Interviewer: A leucine flanked by two aspartates marks this site on the target, a RidA family protein from Bradyrhizobium.

The target sequence is: MKSRVQTFTPPNTPTPIGPYHHVAKVGDQIWIGGTAGVDPATGTLAGPDVGAQTRQILKSFAVMLAAAGSDLDHVTHVNIFLREMSDFDAMNSAYVEMMGDHRPARTVIAVRELPKPGVLLTMNLTAVTRLP

The starting minibinder, 66 residues long, is: SLSEMSRESFEKAVRQLASRLLKHRDAVRQAGGGKSRERVAADIRTDLPYMEYLARRIRRYLRANA

This is the structural model for those sequences.
Amino acid sequence: MKSRVQTFTPPNTPTPIGPYHHVAKVGDQIWIGGTAGVDPATGTLAGPDVGAQTRQILKSFAVMLAAAGSDLDHVTHVNIFLREMSDFDAMNSAYVEMMGDHRPARTVIAVRELPKPGVLLTMNLTAVTRLP
Amino acid sequence: SLSEMSRESFEKAVRQLASRLLKHRDAVRQAGGGKSRERVAADIRTDLPYMEYLARRIRRYLRANA
């Protein structure tokens, strides 16, 4: 039986580092996988600090969400995985800058390792499509 | 009338969109052709969905406060 699950990787997003697509979609529901602050034009981290990496992740999410018929105002939940909890305030400042007034559900934890050297955080999210 | 938080959020969105547009305008002006032009185009393509999102935020605030 064929799945209703659509998966795809839009252009102008970081190359997936494993056997997955960035976006999964079922009807109006959207899942975006773990994303690091990699500049898709260079393939390298957008900057050495957590603020720069946070802004790049959210910009990449804007690309992925747009390709799914959504945007950052339609995000329902964000998971944030920090290398160091001491980076929380700097991450949070960049996050608020990019998200404006939208306050989706959110989970923040610190983790021992992340899949790419030099990465200070990754995020994933769920969202819904925009209404017509 | 706009609340203090709503007005602050609106002004931030406007400033951010303007800053991104000026950065891209300057990059286009400085591009000589070849790889430099291709890199400028790639940077715009990766930023454009976020800029469109900022424009949507601005429109939403204006409609909510009309």

How do they meet?

Designer: Every structure and outcome here is computed, and none is measured. On the binder's second helix, Tyr53 lies against that trio, target Asp71, Leu72 and Asp73. Binder Pro49 and Tyr50 cover a nonpolar patch formed by target Ala62, Val63, Leu72 and Met98. From the first helix, Ser9 hydrogen-bonds to target Asp101.

Interviewer: What does Y53R/R56N/R57A do?

Designer: It is predicted to bind far worse. Binder Tyr53 normally hydrogen-bonds to target Asp73 and the Met99 backbone, while Arg56 lies against target Arg130 and Arg57 only grazes the site. The variant cannot be placed reliably, so the three effects cannot be separated.

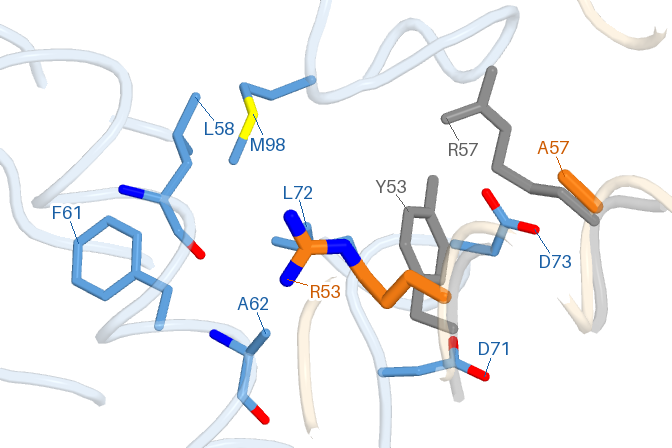
Y53R and R57A are laid onto the starting pose, with old side chains gray, new ones orange, and target residues, including Asp71, Leu72 and Asp73, blue. Throughout, dashed lines are the polar contacts of just the one model drawn; only those that persist from model to model count as bonds in the text.

Interviewer: And S6Y/R20L?

Designer: This pair is predicted to destabilize the complex. Tyrosine, like serine, hardly reaches target Asp101. Losing binder Arg20 removes a positive charge near target Lys59, but binder Lys23 approaches instead, and Asp47 stops packing against that lysine. The repulsion may simply have changed hands.

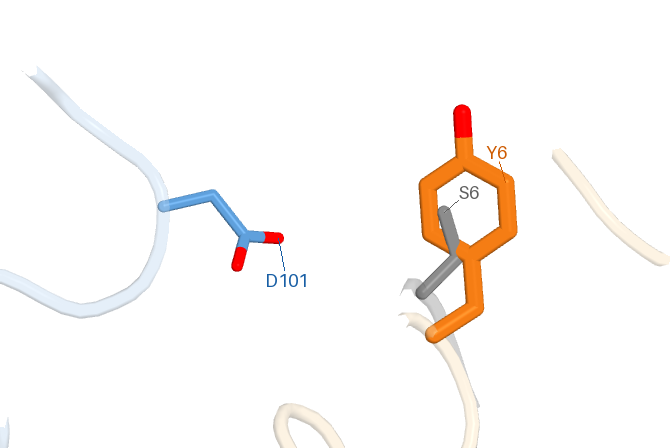
S6Y is shown beside target Asp101.

Interviewer: How does A42G/D47N/R57H fare?

Designer: It is predicted to bind much worse. Binder His57 gains a hydrogen bond to target Asp73, but neutral Asn47 gives up the salt bridge to target Lys59. That loss could contribute, as could glycine's tendency to loosen a helix.

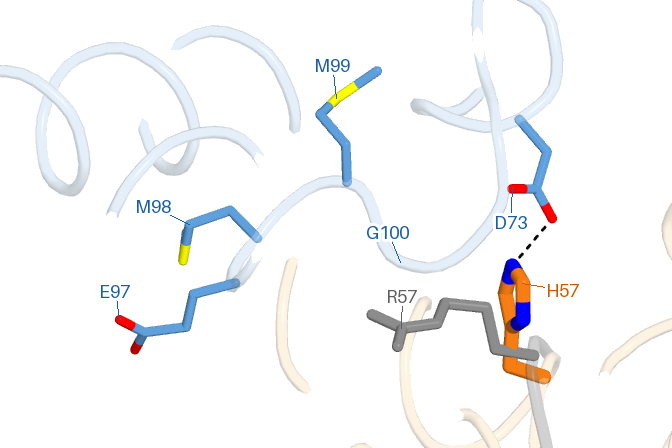
R57H appears with target Asp73 and Glu97 through Gly100.

Interviewer: What about S3V/R45A?

Designer: It is predicted to stabilize the complex, so it becomes the parent sequence, the one further substitutions build on. Binder Val3 now brushes target Asp101, and Ala45 skims target Asn12 as the arginine does. Such faint contacts don't explain the gain.

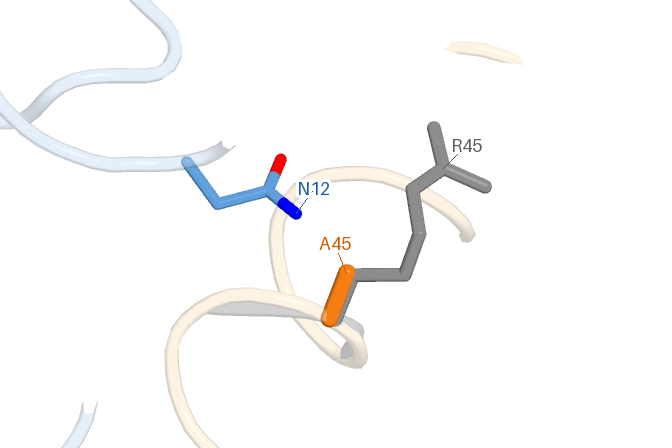
R45A is shown near target Asn12.

Interviewer: What happens with S6T/R39Q?

Designer: The variant is predicted to bind worse. In the parent sequence, Ser6 hydrogen-bonds to target Asp101 through both backbone and side chain, and Arg39 forms a salt bridge with target Asp39 while resting on target Ala41. Both sets of contacts fade, and either loss might be responsible.

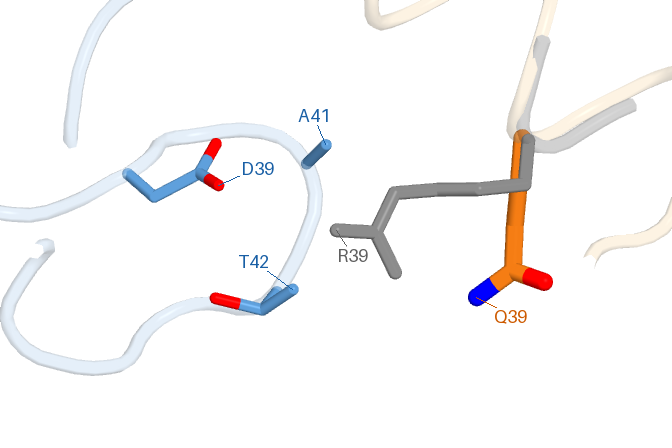
R39Q is drawn with target Asp39, Ala41 and Thr42.

Interviewer: And S6H/S9H/T46S/Y50W?

Designer: Together they are predicted to destabilize the complex severely, leaving no dependable arrangement. Binder Tyr50 ordinarily fits against target Ala62, Leu72 and Met98 and hydrogen-bonds to the Met98 backbone. Tryptophan may be too bulky there, though the variant also alters both serines near target Asp101 and the threonine against target Asn12 and Pro40.

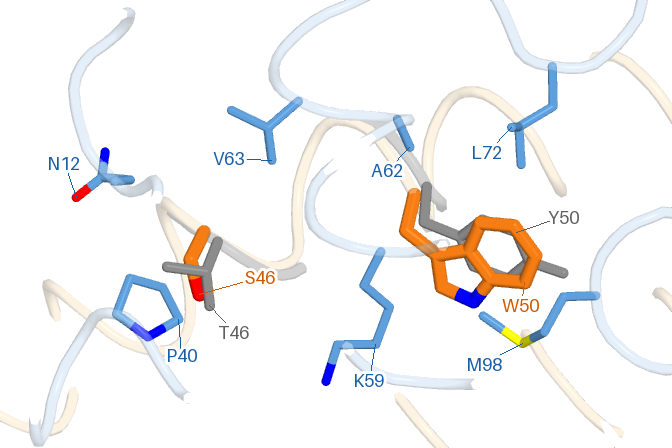
Y50W and T46S appear with target residues including Asn12, Pro40, Leu72 and Met98.

Interviewer: What comes of Y53R/R56K?

Designer: It is predicted to bind far worse, and its placement is uncertain. Lysine retains the charge that binder Arg56 uses to pair with target Asp71, so suspicion falls more on Arg53. Despite the neighbouring aspartates, a charged group may make a poor cover for target Leu72.

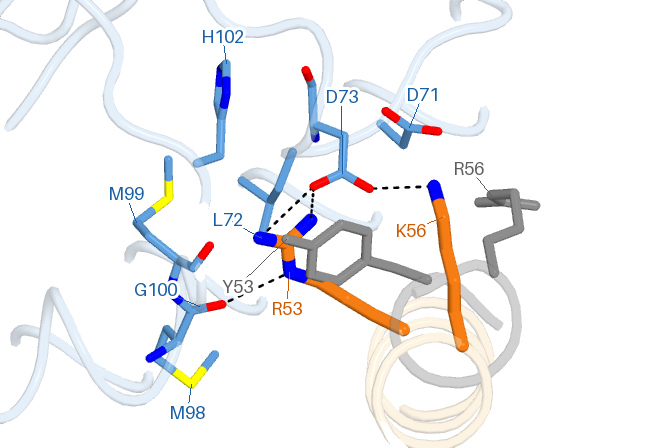
Y53R and R56K are shown with target residues including Asp71, Leu72 and Asp73.

Interviewer: How about R39A/A42I/Y50V?

Designer: This set is predicted to destabilize the complex greatly, and no trustworthy structure emerges. Valine lacks the reach and hydroxyl of binder Tyr50, and Ala39 cannot form a salt bridge with target Asp39. Both variants replacing Tyr50 fare badly, suggesting that it matters, though neither isolates it.

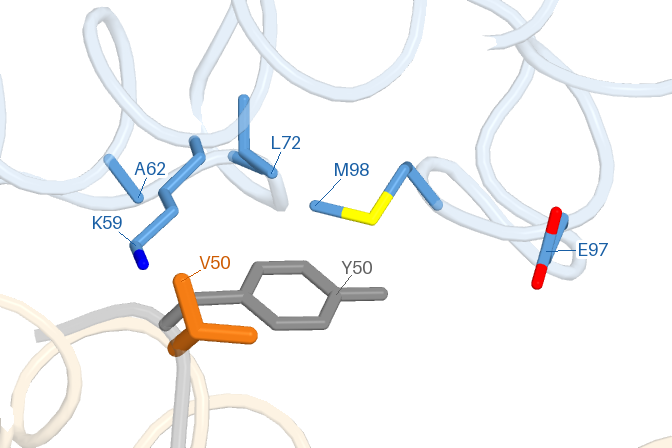
Y50V is drawn among target Lys59, Ala62, Leu72, Glu97 and Met98.

Interviewer: And D47W/R56N?

Designer: It is predicted to bind much worse, with no reliable contacts to inspect. A large ring replaces the binder's acid beside target Lys59, and a neutral amide replaces the arginine paired with target Asp71. Poorer charge matching is a plausible cause.

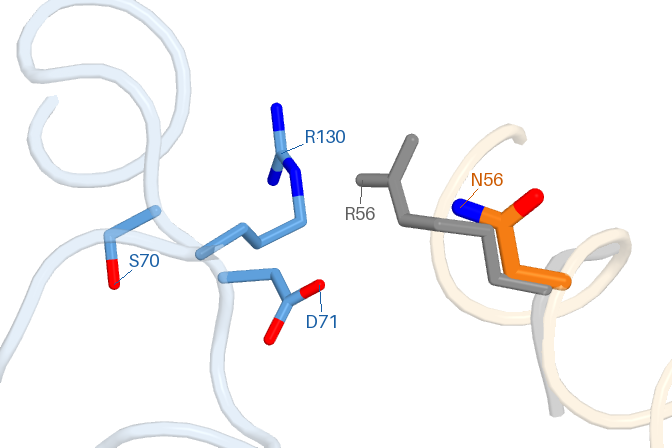
R56N appears beside target Ser70, Asp71 and Arg130.

Interviewer: What does D43S/Y53L do?

Designer: It is predicted to bind better and becomes the parent sequence. Binder Leu53 still packs against target Asp71, Leu72 and Asp73. The tyrosine's hydrogen bonds go, but binder Arg57 takes over its partners, forming a salt bridge with Asp73 and a hydrogen bond to the Met99 backbone. Ser43 removes a negative charge near target Asp39, which may also help, although binder Arg39 loses its salt bridge and packing.

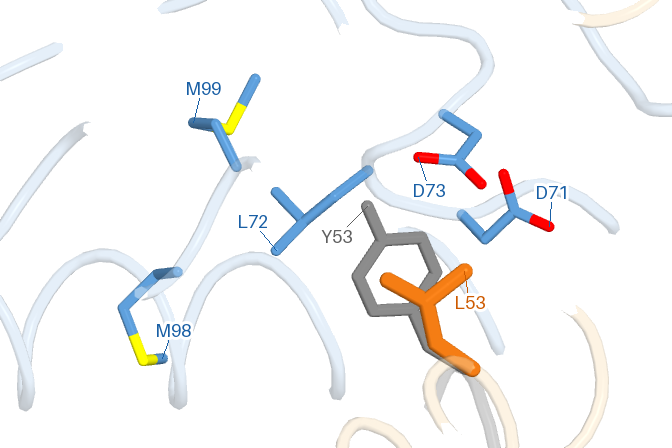
Y53L is shown with target Asp71, Leu72, Asp73, Met98 and Met99.

Interviewer: Where does V3R/L53I lead?

Designer: That pair is predicted to destabilize the complex. Binder Ile53 keeps target Asp71 and Leu72 but loses Asp73, perhaps because it branches closer to the backbone than leucine. Meanwhile binder Arg3 finds no lasting partner and Ser6 loses a hydrogen bond to target Asp101, so either substitution could be at fault.

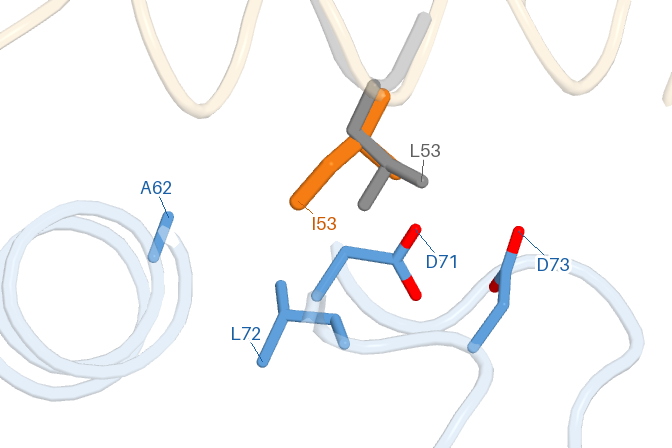
L53I is drawn with target Ala62, Asp71, Leu72 and Asp73.

Interviewer: And E4P/M5V/S6T/L22R?

Designer: These are predicted to stabilize the complex, and all four carry forward. Binder Thr6 keeps serine's hydrogen bonds to target Asp101 and adds packing. Pro4 and Val5 only brush that aspartate, and Arg22 has no persistent target contact. Since Thr6 lacks those bonds in S6T/R39Q, context seems to matter; proline might steady the loop.

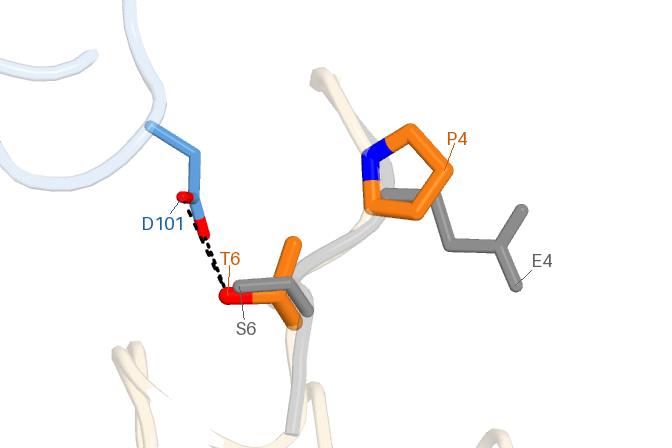
S6T and E4P appear next to target Asp101.

Interviewer: What about R39Q/T46A?

Designer: It is predicted to bind about as well as the parent sequence, which stays in place. Binder Arg39 already lacks its salt bridge, so glutamine probably has little to lose. Ala46 gives up threonine's packing against target Asn12 and Pro40, apparently at little cost.

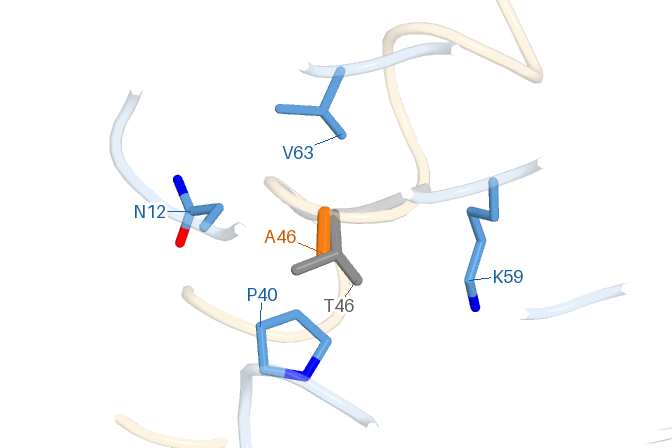
T46A is shown with target Asn12, Pro40, Lys59 and Val63.

Interviewer: How does S9H/R57G turn out?

Designer: It is predicted to bind far worse and cannot be positioned with confidence. Glycine removes the side chain linking the binder to target Asp73 and the backbone of Met98 and Met99, and may weaken the helix. Histidine also replaces binder Ser9, a hydrogen-bond partner of target Asp101.

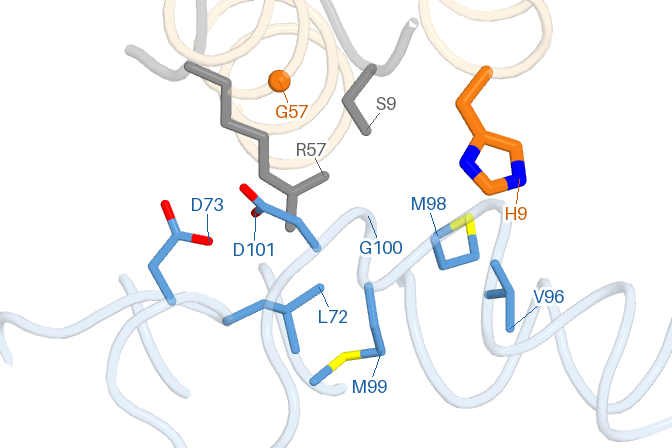
R57G and S9H appear with target residues including Asp73, Met98, Met99 and Asp101.

Interviewer: And K12S/Q30D/T46A?

Designer: This variant is predicted to bind better and becomes the parent sequence. Binder Ser12 grazes target Glu97, Asp30 makes no regular contact, and Ala46 again touches only lightly. Binder Tyr50 loses its hydrogen bond, and Arg56 and Arg57 lose some packing. The contacts leave the improvement unexplained.

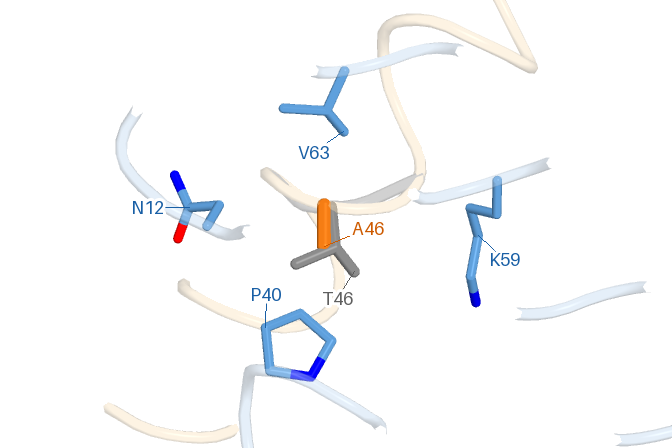
T46A is drawn amid target Asn12, Pro40, Lys59 and Val63.

Interviewer: What happens with T6Y/S9R?

Designer: It is predicted to destabilize the complex greatly. Binder Arg9 and Arg60 gain salt bridges to target Asp101, but Tyr6 loses threonine's hydrogen bonds and packing there, and binder Leu2 stops packing against target Asp73 and His74. The new charge pairs apparently cannot replace the loop's close fit.

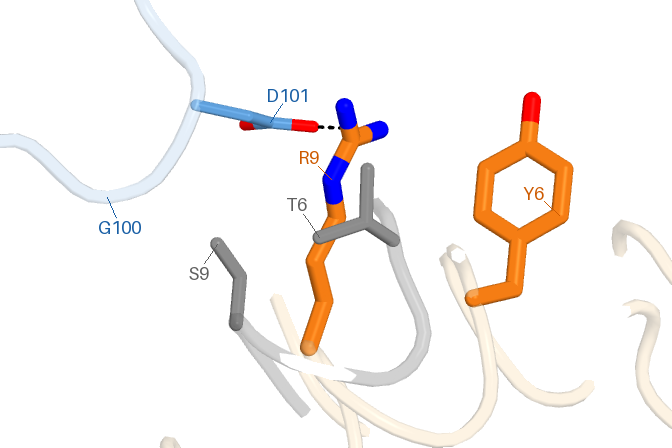
S9R and T6Y are shown with target Gly100 and Asp101.

Interviewer: Which design stands best overall?

Designer: The one carrying S3V/E4P/M5V/S6T/K12S/L22R/Q30D/D43S/R45A/T46A/Y53L. It is predicted to bind far better than the start, with a confidently modelled interface.

Its sequence is: SLVPVTRESFESAVRQLASRLRKHRDAVRDAGGGKSRERVAASIAADLPYMELLARRIRRYLRANA

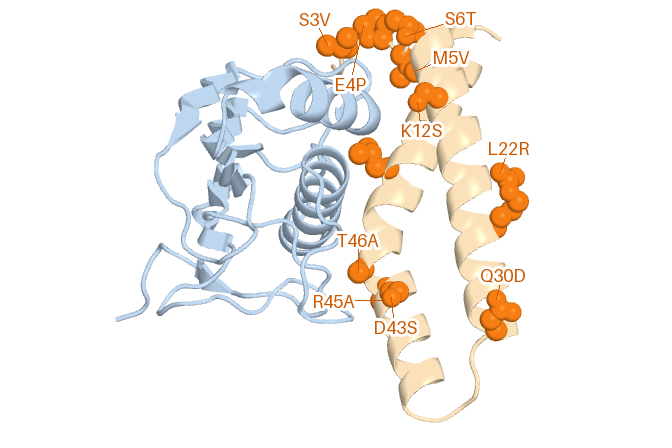
The final complex shows the target pale blue and the binder pale orange, with side chains that differ from the start as orange spheres.

Interviewer: So what does this target want from a binder?

Designer: The predictions favor a nonpolar centre: binder Pro49 against target Ala62, Val63 and Ala66, Tyr50 against target Leu72 and Met98, and Leu53 over target Asp71, Leu72 and Asp73. Around it they favor complementary charges, with binder Asp47 facing target Lys59, Arg56 facing target Asp71, and Arg57 and Arg60 facing target Asp73. Small hydroxyl side chains, binder Thr6 and Ser9, suit target Asp101, while binder Leu2 and Val3 add packing from the loop.

Because the substitutions come in groups, the cautions are inferences. The predictions argue against arginine or isoleucine at binder position 53, tryptophan or valine at 50, bulky residues at 6 and 9, and removing the charges at 47, 56 and 57.